# Designing a minibinder against a LytTR-type domain

The target is an HTH LytTR-type domain-containing protein from Emticicia, and the sequence used here may represent just one domain of it.

Target sequence: MQLKNTQQICHLEGSINYTIVHFNTGRKEVLAYTLKKCEALLDESDSGHFIRIHKSFLVNKSSIKEIKPRPLNKVVLYSGIELPLARRRNKFNLEDPNNLLHTEK

The binder has 67 residues and starts as: GEEDEYGNPVYLGDPDNPVVMYLDEDDKTVKIVARKGKKTRTVKLKAKSKNLAIRLAHRKAKRLAAQ

Predicted structure:
């Protein structure tokens, strides 16, 4: 019980009852699963590799280039995409821009 | 139901004959790919919004999977 090709996933985007899987190639697959369901599946198969940054976005940690702290509240991916970072989901010390890279444990 | 017994993502069909949805670059067109044996069928659906395009594509994909 697992998603396929998870190491090639850049980030996942929730859309009501669907999830859009954004791959590193730029391909987008649409799954009839909620983002919450996808998150649970990835926690089982790829524990610690994906982080929920917003109600609508689950991101592969390897895809994160930087985190822009308050007031911008953005996660910048190596692809150049900027995703919103929800304040209540940000468990990071925003004064330490490398905090996300420290979360391997 | 719409998911298999192992909880895999719903590709709408079976493992040997999957139906997969892809969202195109414009975020308003969904490509549905239905594989059956060596035959592959592709249907594109466009709508005014991403959510509508996905919902219409899901309905069509379910019909293709049920053939």
């Amino acid at each position: 019980m697992q998603l396929k090709n998870t190491q090639q996933i850049c980030h996942l985007e929730g859309s009501i009852n669907y999830t859009i899987v954004h791959f590193n190639t730029g391909r987008k697959e649409v799954l009839a699963y909620t983002l919450k369901k996808c998150e649970a599946l990835l926690d089982e198969s790829d524990s610690g590799h994906f982080i929920r940054i917003h109600k609508s976005f689950l991101v592969n940690k390897s895809s994160i280039k930087e985190i822009k702290p308050r007031p911008l509240n953005k996660v910048v991916l190596y692809s150049g995409i900027e995703l919103p970072l929800a304040r209540r989901r940000n468990k990071f010390n925003l004064e330490d821009p490398n905090n996300l890279l420290h979360t391997e444990k | 139901g719409e998911e298999d017994e192992y909880g895999n993502p719903v590709y709408l069909g079976d493992p040997d004959n999957p139906v997969v949805m892809y969202l195109d670059e414009d975020d308003k067109t969904v490509k549905i790919v239905a594989r059956k044996g060596k035959k592959t069928r592709t249907v594109k659906l466009k709508a005014k919004s991403k959510n509508l395009a996905i919902r219409l594509a899901h309905r069509k994909a379910k019909r293709l999977a049920a053939q």

The site is a patch of the target's β-strands with their neighboring loops. In the starting design, binder strand 1 pairs with the target backbone, Met21 to target Val30 and Leu23 to target Lys28. Binder helix 2 lies against target Ile16, Tyr18 and Ile20, while the binder loop around residues 7 to 9 meets target Tyr33.

All structures and binding effects described here come from computation, and none has been measured. Each variant is built from and compared with the parent, the best design up to that point.

## Strand 1, helix 2 and the neighboring loop

The first variant combines Glu3Arg in helix 1, Leu23Tyr in strand 1 and Arg55His in helix 2. Predicted affinity falls sharply, and the model cannot place the binder reliably. In the parent, Leu23 rests against target Ile20 and Lys28, whereas Arg55 only grazes target Tyr18 and Glu3 has no stable contact. A bulky tyrosine may crowd the strand pairing, although the other mutations could contribute.

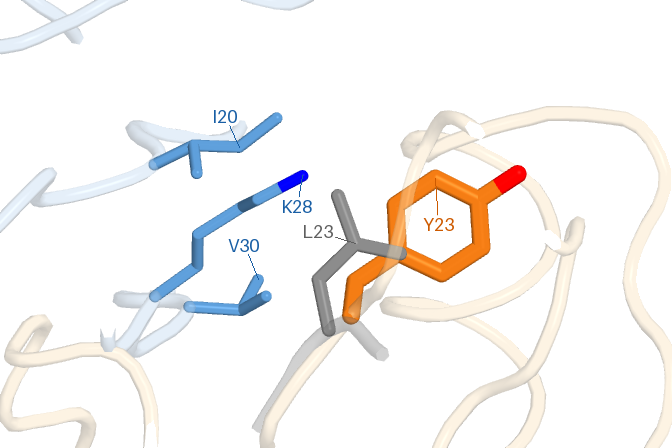
Leu23Tyr is overlaid on the parent's pose, with the old side chain in gray, the new one in orange, and target Ile20, Lys28 and Val30 in blue. These views use one predicted model apiece and draw its polar contacts as dashes; the text goes by what most predictions agree on, which may be fewer bonds.

Met21Trp with His58Val is predicted to bind far worse. Met21 lies on target Val30 and pairs with its backbone, and His58, in helix 2, hydrogen-bonds to target Tyr18 and leans on it and Ala32. The variant adopts a different pose, with Trp21 just brushing target Ala32 and Val58 out of contact. Tryptophan may be too large, and valine cannot form histidine's side-chain hydrogen bond.

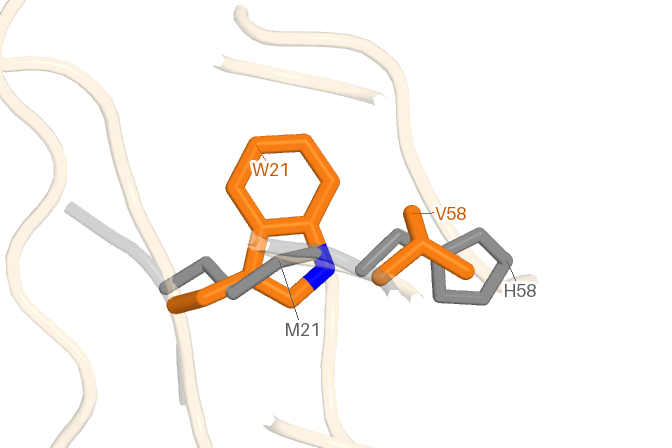
Met21Trp and His58Val are shown with the old binder laid onto the new pose.

With the loop mutations Leu12Pro and Gly13Glu, predicted affinity rises. The pose shifts, but neither position holds a stable target contact before or after, so contacts do not explain the gain. Adding proline and removing glycine both restrict the backbone, which may help shape the loop. Both mutations are carried forward.

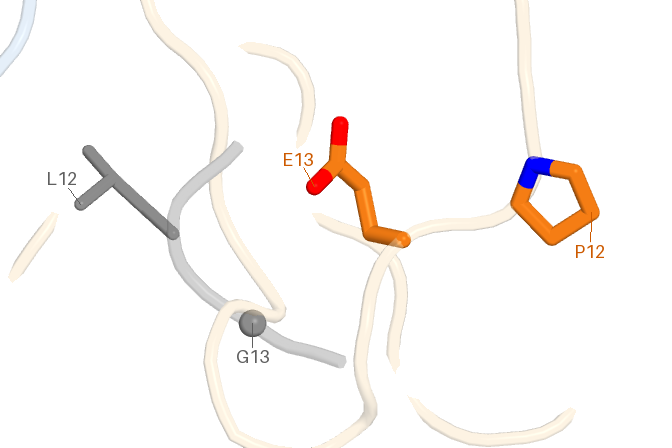
Leu12Pro and Gly13Glu appear with the old binder superposed on the new pose.

Val20Ile and Tyr22His in strand 1, together with Ile54Ala in helix 2, make the design much less likely to bind, by the model. No dependable pose emerges. The parent's Val20 and Tyr22 both lie against target Glu29, while Ile54 covers target Tyr18, Ile20 and Val30. Alanine would leave much of that hydrophobic patch bare, a plausible cause that this variant does not isolate.

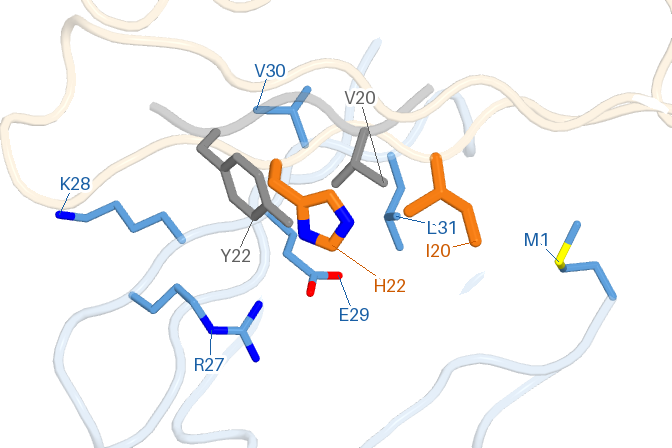
Val20Ile and Tyr22His are drawn with target residues including Arg27, Lys28, Glu29 and Val30.

The combination of Asn8Asp, Met21Ile and His58Ala is computed to be strongly unfavorable, and the binder's placement becomes uncertain. Loop residue Asn8 only skims target Arg27 in this parent, so the other positions have more to lose. Isoleucine branches close to the backbone and may fit target Val30 less well than flexible methionine, while alanine removes the ring that meets target Tyr18.

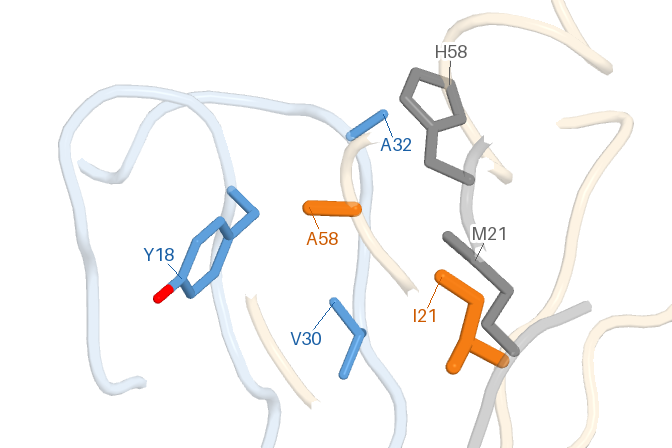
Met21Ile and His58Ala are shown with target Tyr18, Val30 and Ala32.

Leu23Glu with Arg55Ser is predicted to bind much worse, without a trustworthy pose. Glutamate might seem a good partner for target Lys28, but Leu23 also contacts target Ile20, and burying a charge against a hydrophobic side chain is costly. Serine additionally gives up Arg55's light touch on target Tyr18.

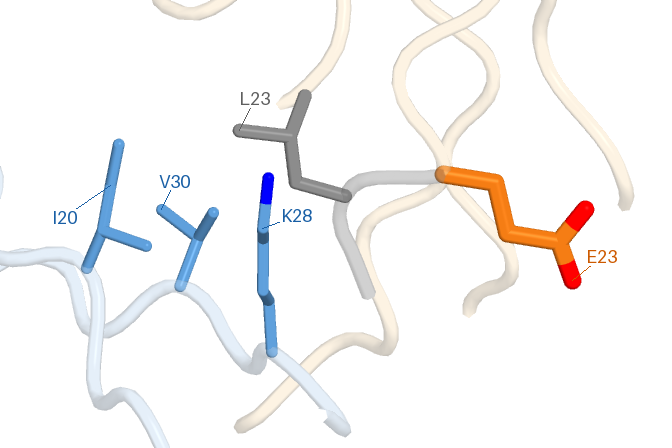
Leu23Glu is drawn beside target Ile20, Lys28 and Val30.

## The binder's sheet and the edges of the site

Ala34Val in strand 2, Lys46Pro in strand 3 and Ala47Lys in the adjoining loop are together computed to be favorable. None of these positions has a lasting target contact, before or after. The pose shifts, bringing binder Tyr6 against target Lys36 and Lys37, and Leu23 against target Val30. Binder Asp27 loses its salt bridge to target Lys28, and binder Lys50 loses its bridge to target Glu13 and its close fit with Ile20. The effect is presumably indirect, through the binder's fold, and all three mutations join the parent.

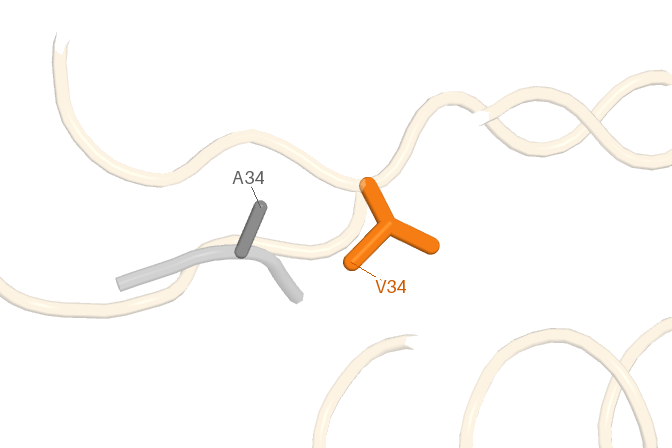
Ala34Val is shown with the old binder laid onto the new pose.

Predicted affinity falls steeply with Glu13Asp and Leu23Ile. Binder Glu13 only brushes target Met1, and the shorter aspartate loses that touch. Ile23 keeps leucine's contacts with target Ile20, Lys28 and Val30, including the backbone pairing, and binder Tyr22 gains contact with target Arg27. The contacts do not account for so large a loss.

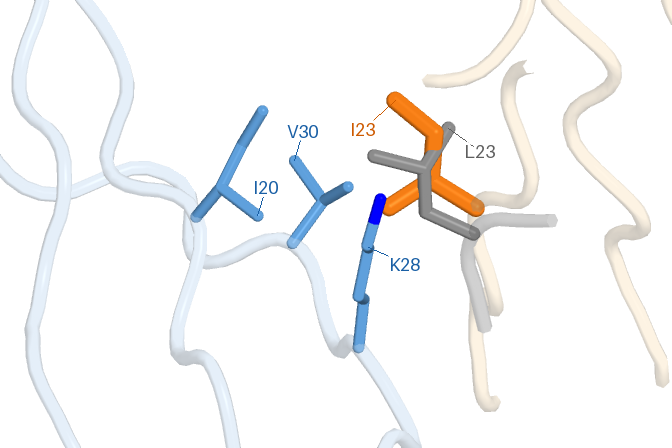
Leu23Ile appears with target Ile20, Lys28 and Val30.

A variant carrying Asp4Glu in helix 1, Asn8Asp and Met21Ile is far less likely to bind, by the model. Ile21 preserves the contacts with target Val30, but the pose moves. Asn8 now rests on target Tyr33 in the parent, whereas Asp8 only grazes it and Ala32, and Glu4 loses aspartate's faint contacts with target Tyr33 and Lys37. Binder Tyr6 also leaves target Lys36 and Lys37, and Leu23 leaves target Ile20, so the loss seems spread across the interface.

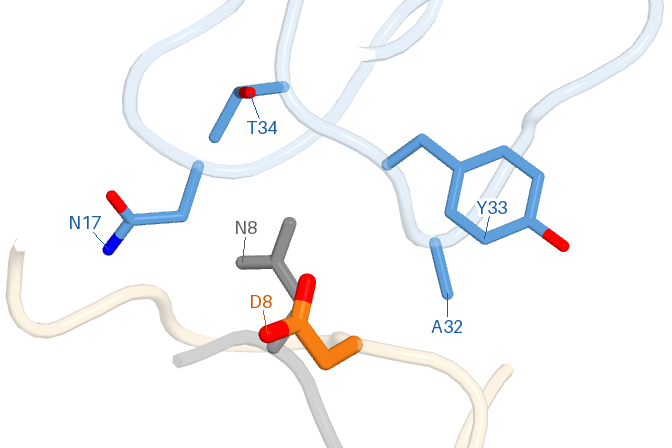
Asn8Asp is drawn with target Asn17, Ala32, Tyr33 and Thr34.

Glu25Tyr in strand 1 and Lys50Ile in helix 2 are computed to be highly unfavorable, leaving the pose unresolved. The parent's Glu25 forms a salt bridge with target Lys28, which neutral tyrosine cannot replace. Lys50 is only marginally in contact with target Ile20, and a hydrophobic replacement apparently offers no compensation.

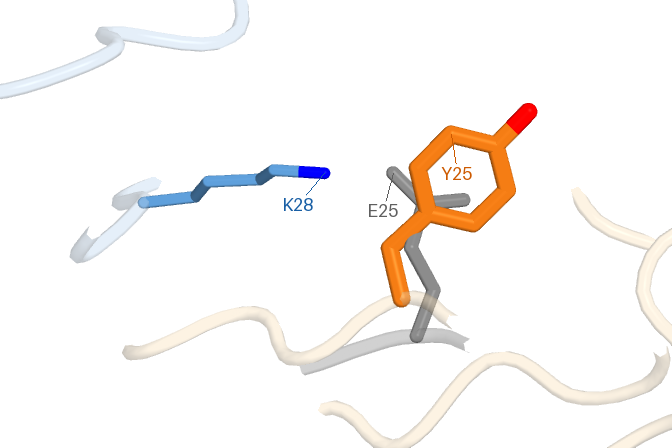
Glu25Tyr is overlaid on the parent's pose beside target Lys28.

Leu23Ala with Arg55Glu brings a large fall in predicted affinity and no reliable complex. Alanine is probably too short to fill leucine's space among target Ile20, Lys28 and Val30. The charge reversal at position 55, near target Tyr18, remains another possible cause.

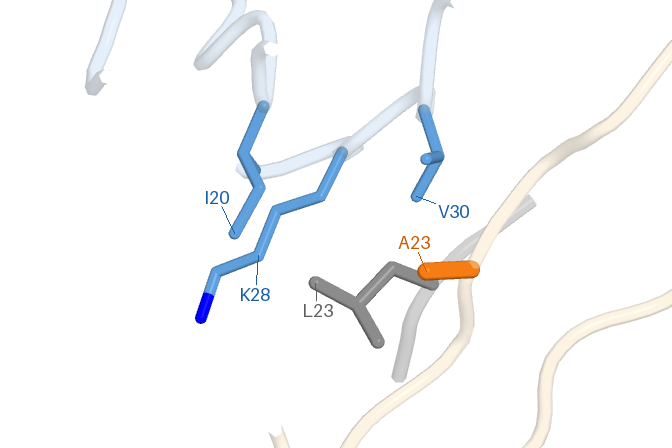
Leu23Ala is shown against target Ile20, Lys28 and Val30.

Glu13Asp paired with Lys50Glu is predicted to bind far worse, and the model finds no convincing placement. The parent's contacts here, with target Met1 and Ile20 respectively, are slight and explain little. Lys50 bridges to the target's Glu13 in the starting design, however, so glutamate at position 50 may be repelled.

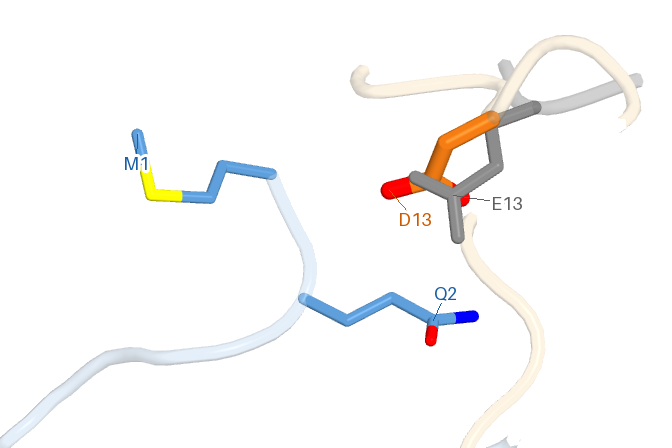
Binder Glu13Asp is overlaid on the parent's pose near target Met1 and Gln2.

## Helix 1 and the following loop

Tyr6Gln in helix 1, with Gly7Ser and Tyr11His in the loop, is predicted to bind better. As the pose shifts, position 6 trades its contact with target Lys36 and Lys37 for a backbone hydrogen bond to target Asn5. Where Gly7 and Tyr11 had no stable contact, Ser7 hydrogen-bonds to target Glu29 and His11 lightly touches target Ala32. Binder Glu5 and Asn8 also gain hydrogen bonds to target Lys4. This polar network plausibly explains the gain, though no single mutation can be credited, and all three are kept.

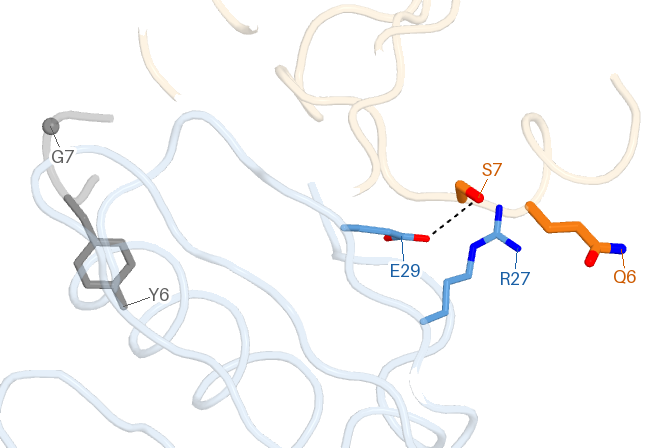
Tyr6Gln and Gly7Ser are shown with target Arg27 and Glu29, the old binder laid onto the new pose.

With Val10Ser and Pro12Leu in the loop and Lys44Arg in strand 3, predicted affinity falls. In the current parent, Val10 lies on target Leu31 and pairs with the backbone of target Ala32, while Pro12 nestles among target Met1, Leu3, Leu31 and Tyr33. Ser10 merely grazes target Tyr33, Leu12 disengages, and position 44 stays out of contact. The pose shifts, and binder residues 5 to 7 lose their hydrogen bonds, suggesting that the hydrophobic contacts hold the polar ones in place.

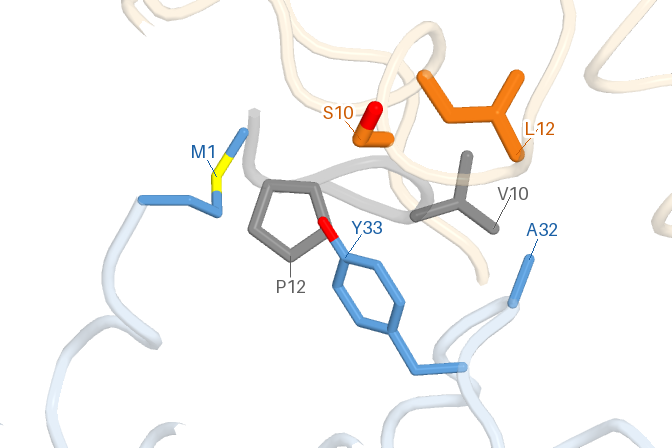
Val10Ser and Pro12Leu appear with target Met1, Ala32 and Tyr33, the old binder laid onto the new pose.

Ser7His with Glu13Lys is less likely to bind, by the model. Histidine fails to keep serine's hydrogen bond to target Glu29. Binder Glu13 now lies against target Tyr33 and hydrogen-bonds to it, and lysine does neither. Binder Glu5 and Asn8 also release target Lys4, so the effect extends beyond the mutated residues.

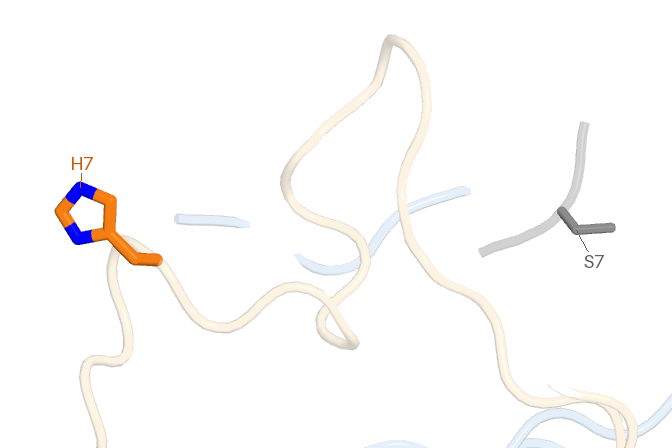
Ser7His is shown with the old binder superposed on the new pose.

Glu5Asp with Glu13Lys is computed to be unfavorable. Asp5 loses the backbone hydrogen bond to target Lys4, and Lys13 again leaves target Tyr33. In the shifted pose, binder Gln6, Ser7 and Asn8 lose hydrogen bonds too. Glu13Lys is common to this variant and the previous one, making it a reasonable suspect, since lysine cannot accept a hydrogen bond as glutamate does.

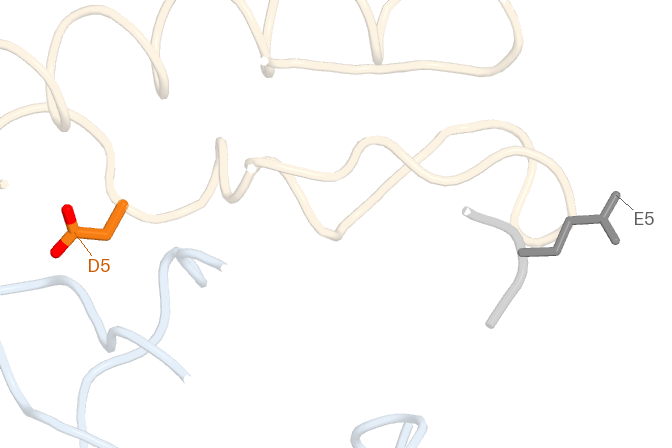
Glu5Asp is shown with the old binder laid onto the new pose.

Predicted affinity falls a long way with Gln6Glu, Asn8Phe and Glu25Pro. The parent's Asn8 hydrogen-bonds to both target Glu29 and the backbone of target Lys4, while phenylalanine, lacking an amide, keeps neither. Glu6 leaves target Asn5, and Pro25 has only a backbone hydrogen bond to target Lys28 in place of the salt bridge. The shifted pose gains a bridge from binder Asp27 to that lysine, but loses the pairing of Val10 with target Ala32.

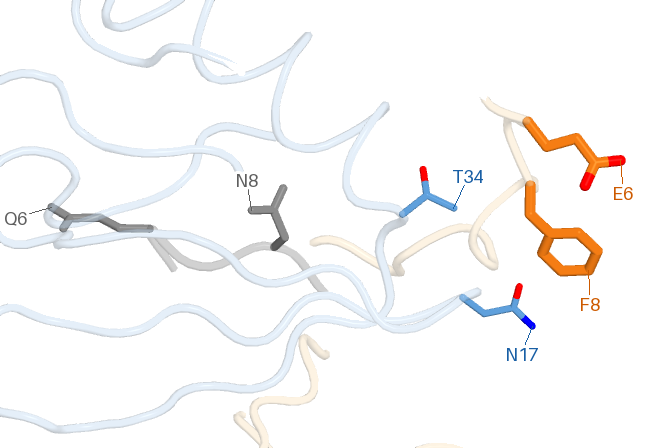
Gln6Glu and Asn8Phe appear with target Asn17 and Thr34, the old binder laid onto the new pose.

Val10Glu with Lys50Arg is predicted to bind worse. Glu10 abandons target Leu31 and Ala32, and binder residues 5 to 7 lose their hydrogen bonds as the pose shifts. Like serine, glutamate seems ill suited to a hydrophobic partner. Arg50 retains the salt bridge to target Glu13 that Lys50 makes in this parent, but brings positive charge close to target Lys28.

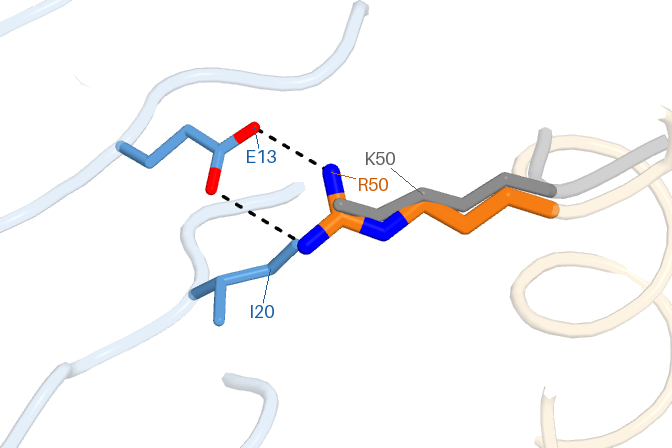
Lys50Arg is drawn with target Glu13 and Ile20.

## The whole interface

The best design carries Tyr6Gln, Gly7Ser, Tyr11His, Leu12Pro, Gly13Glu, Ala34Val, Lys46Pro and Ala47Lys. It is predicted to bind far better than the start, with a confidently modelled interface.

Final sequence: GEEDEQSNPVHPEDPDNPVVMYLDEDDKTVKIVVRKGKKTRTVKLPKKSKNLAIRLAHRKAKRLAAQ

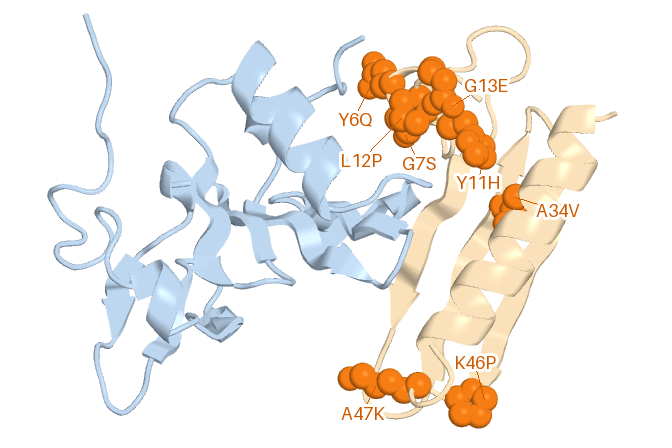
The final complex shows the target in pale blue, the binder in pale orange, and side chains that differ from the start as orange spheres.

Because mutations come in groups, preferences at single positions are inferences. The predictions favor a binder strand paired with target Lys28 and Val30, carrying flexible Met21 and medium-sized, hydrophobic Leu23, with Tyr22 against target Arg27 and Glu29. On helix 2, they favor Ile54 over target Tyr18 and Ile20, His58 bonding to target Tyr18, and Asn51 bonding to target Ser15. Complementary charges flank this core, binder Glu25 facing target Lys28 and binder Lys50 facing target Glu13.

In the loop, the predictions favor compact, nonpolar Val10 and Pro12 against target Leu31 and its surroundings, small hydrogen-bonding Ser7 and Asn8 toward target Glu29, and binder Glu13 at target Tyr33. They argue against replacing Met21, Leu23 or His58, shrinking Ile54, putting a polar group at position 10 or a ring at 7 or 8, and reversing the charge at binder position 13 or 50.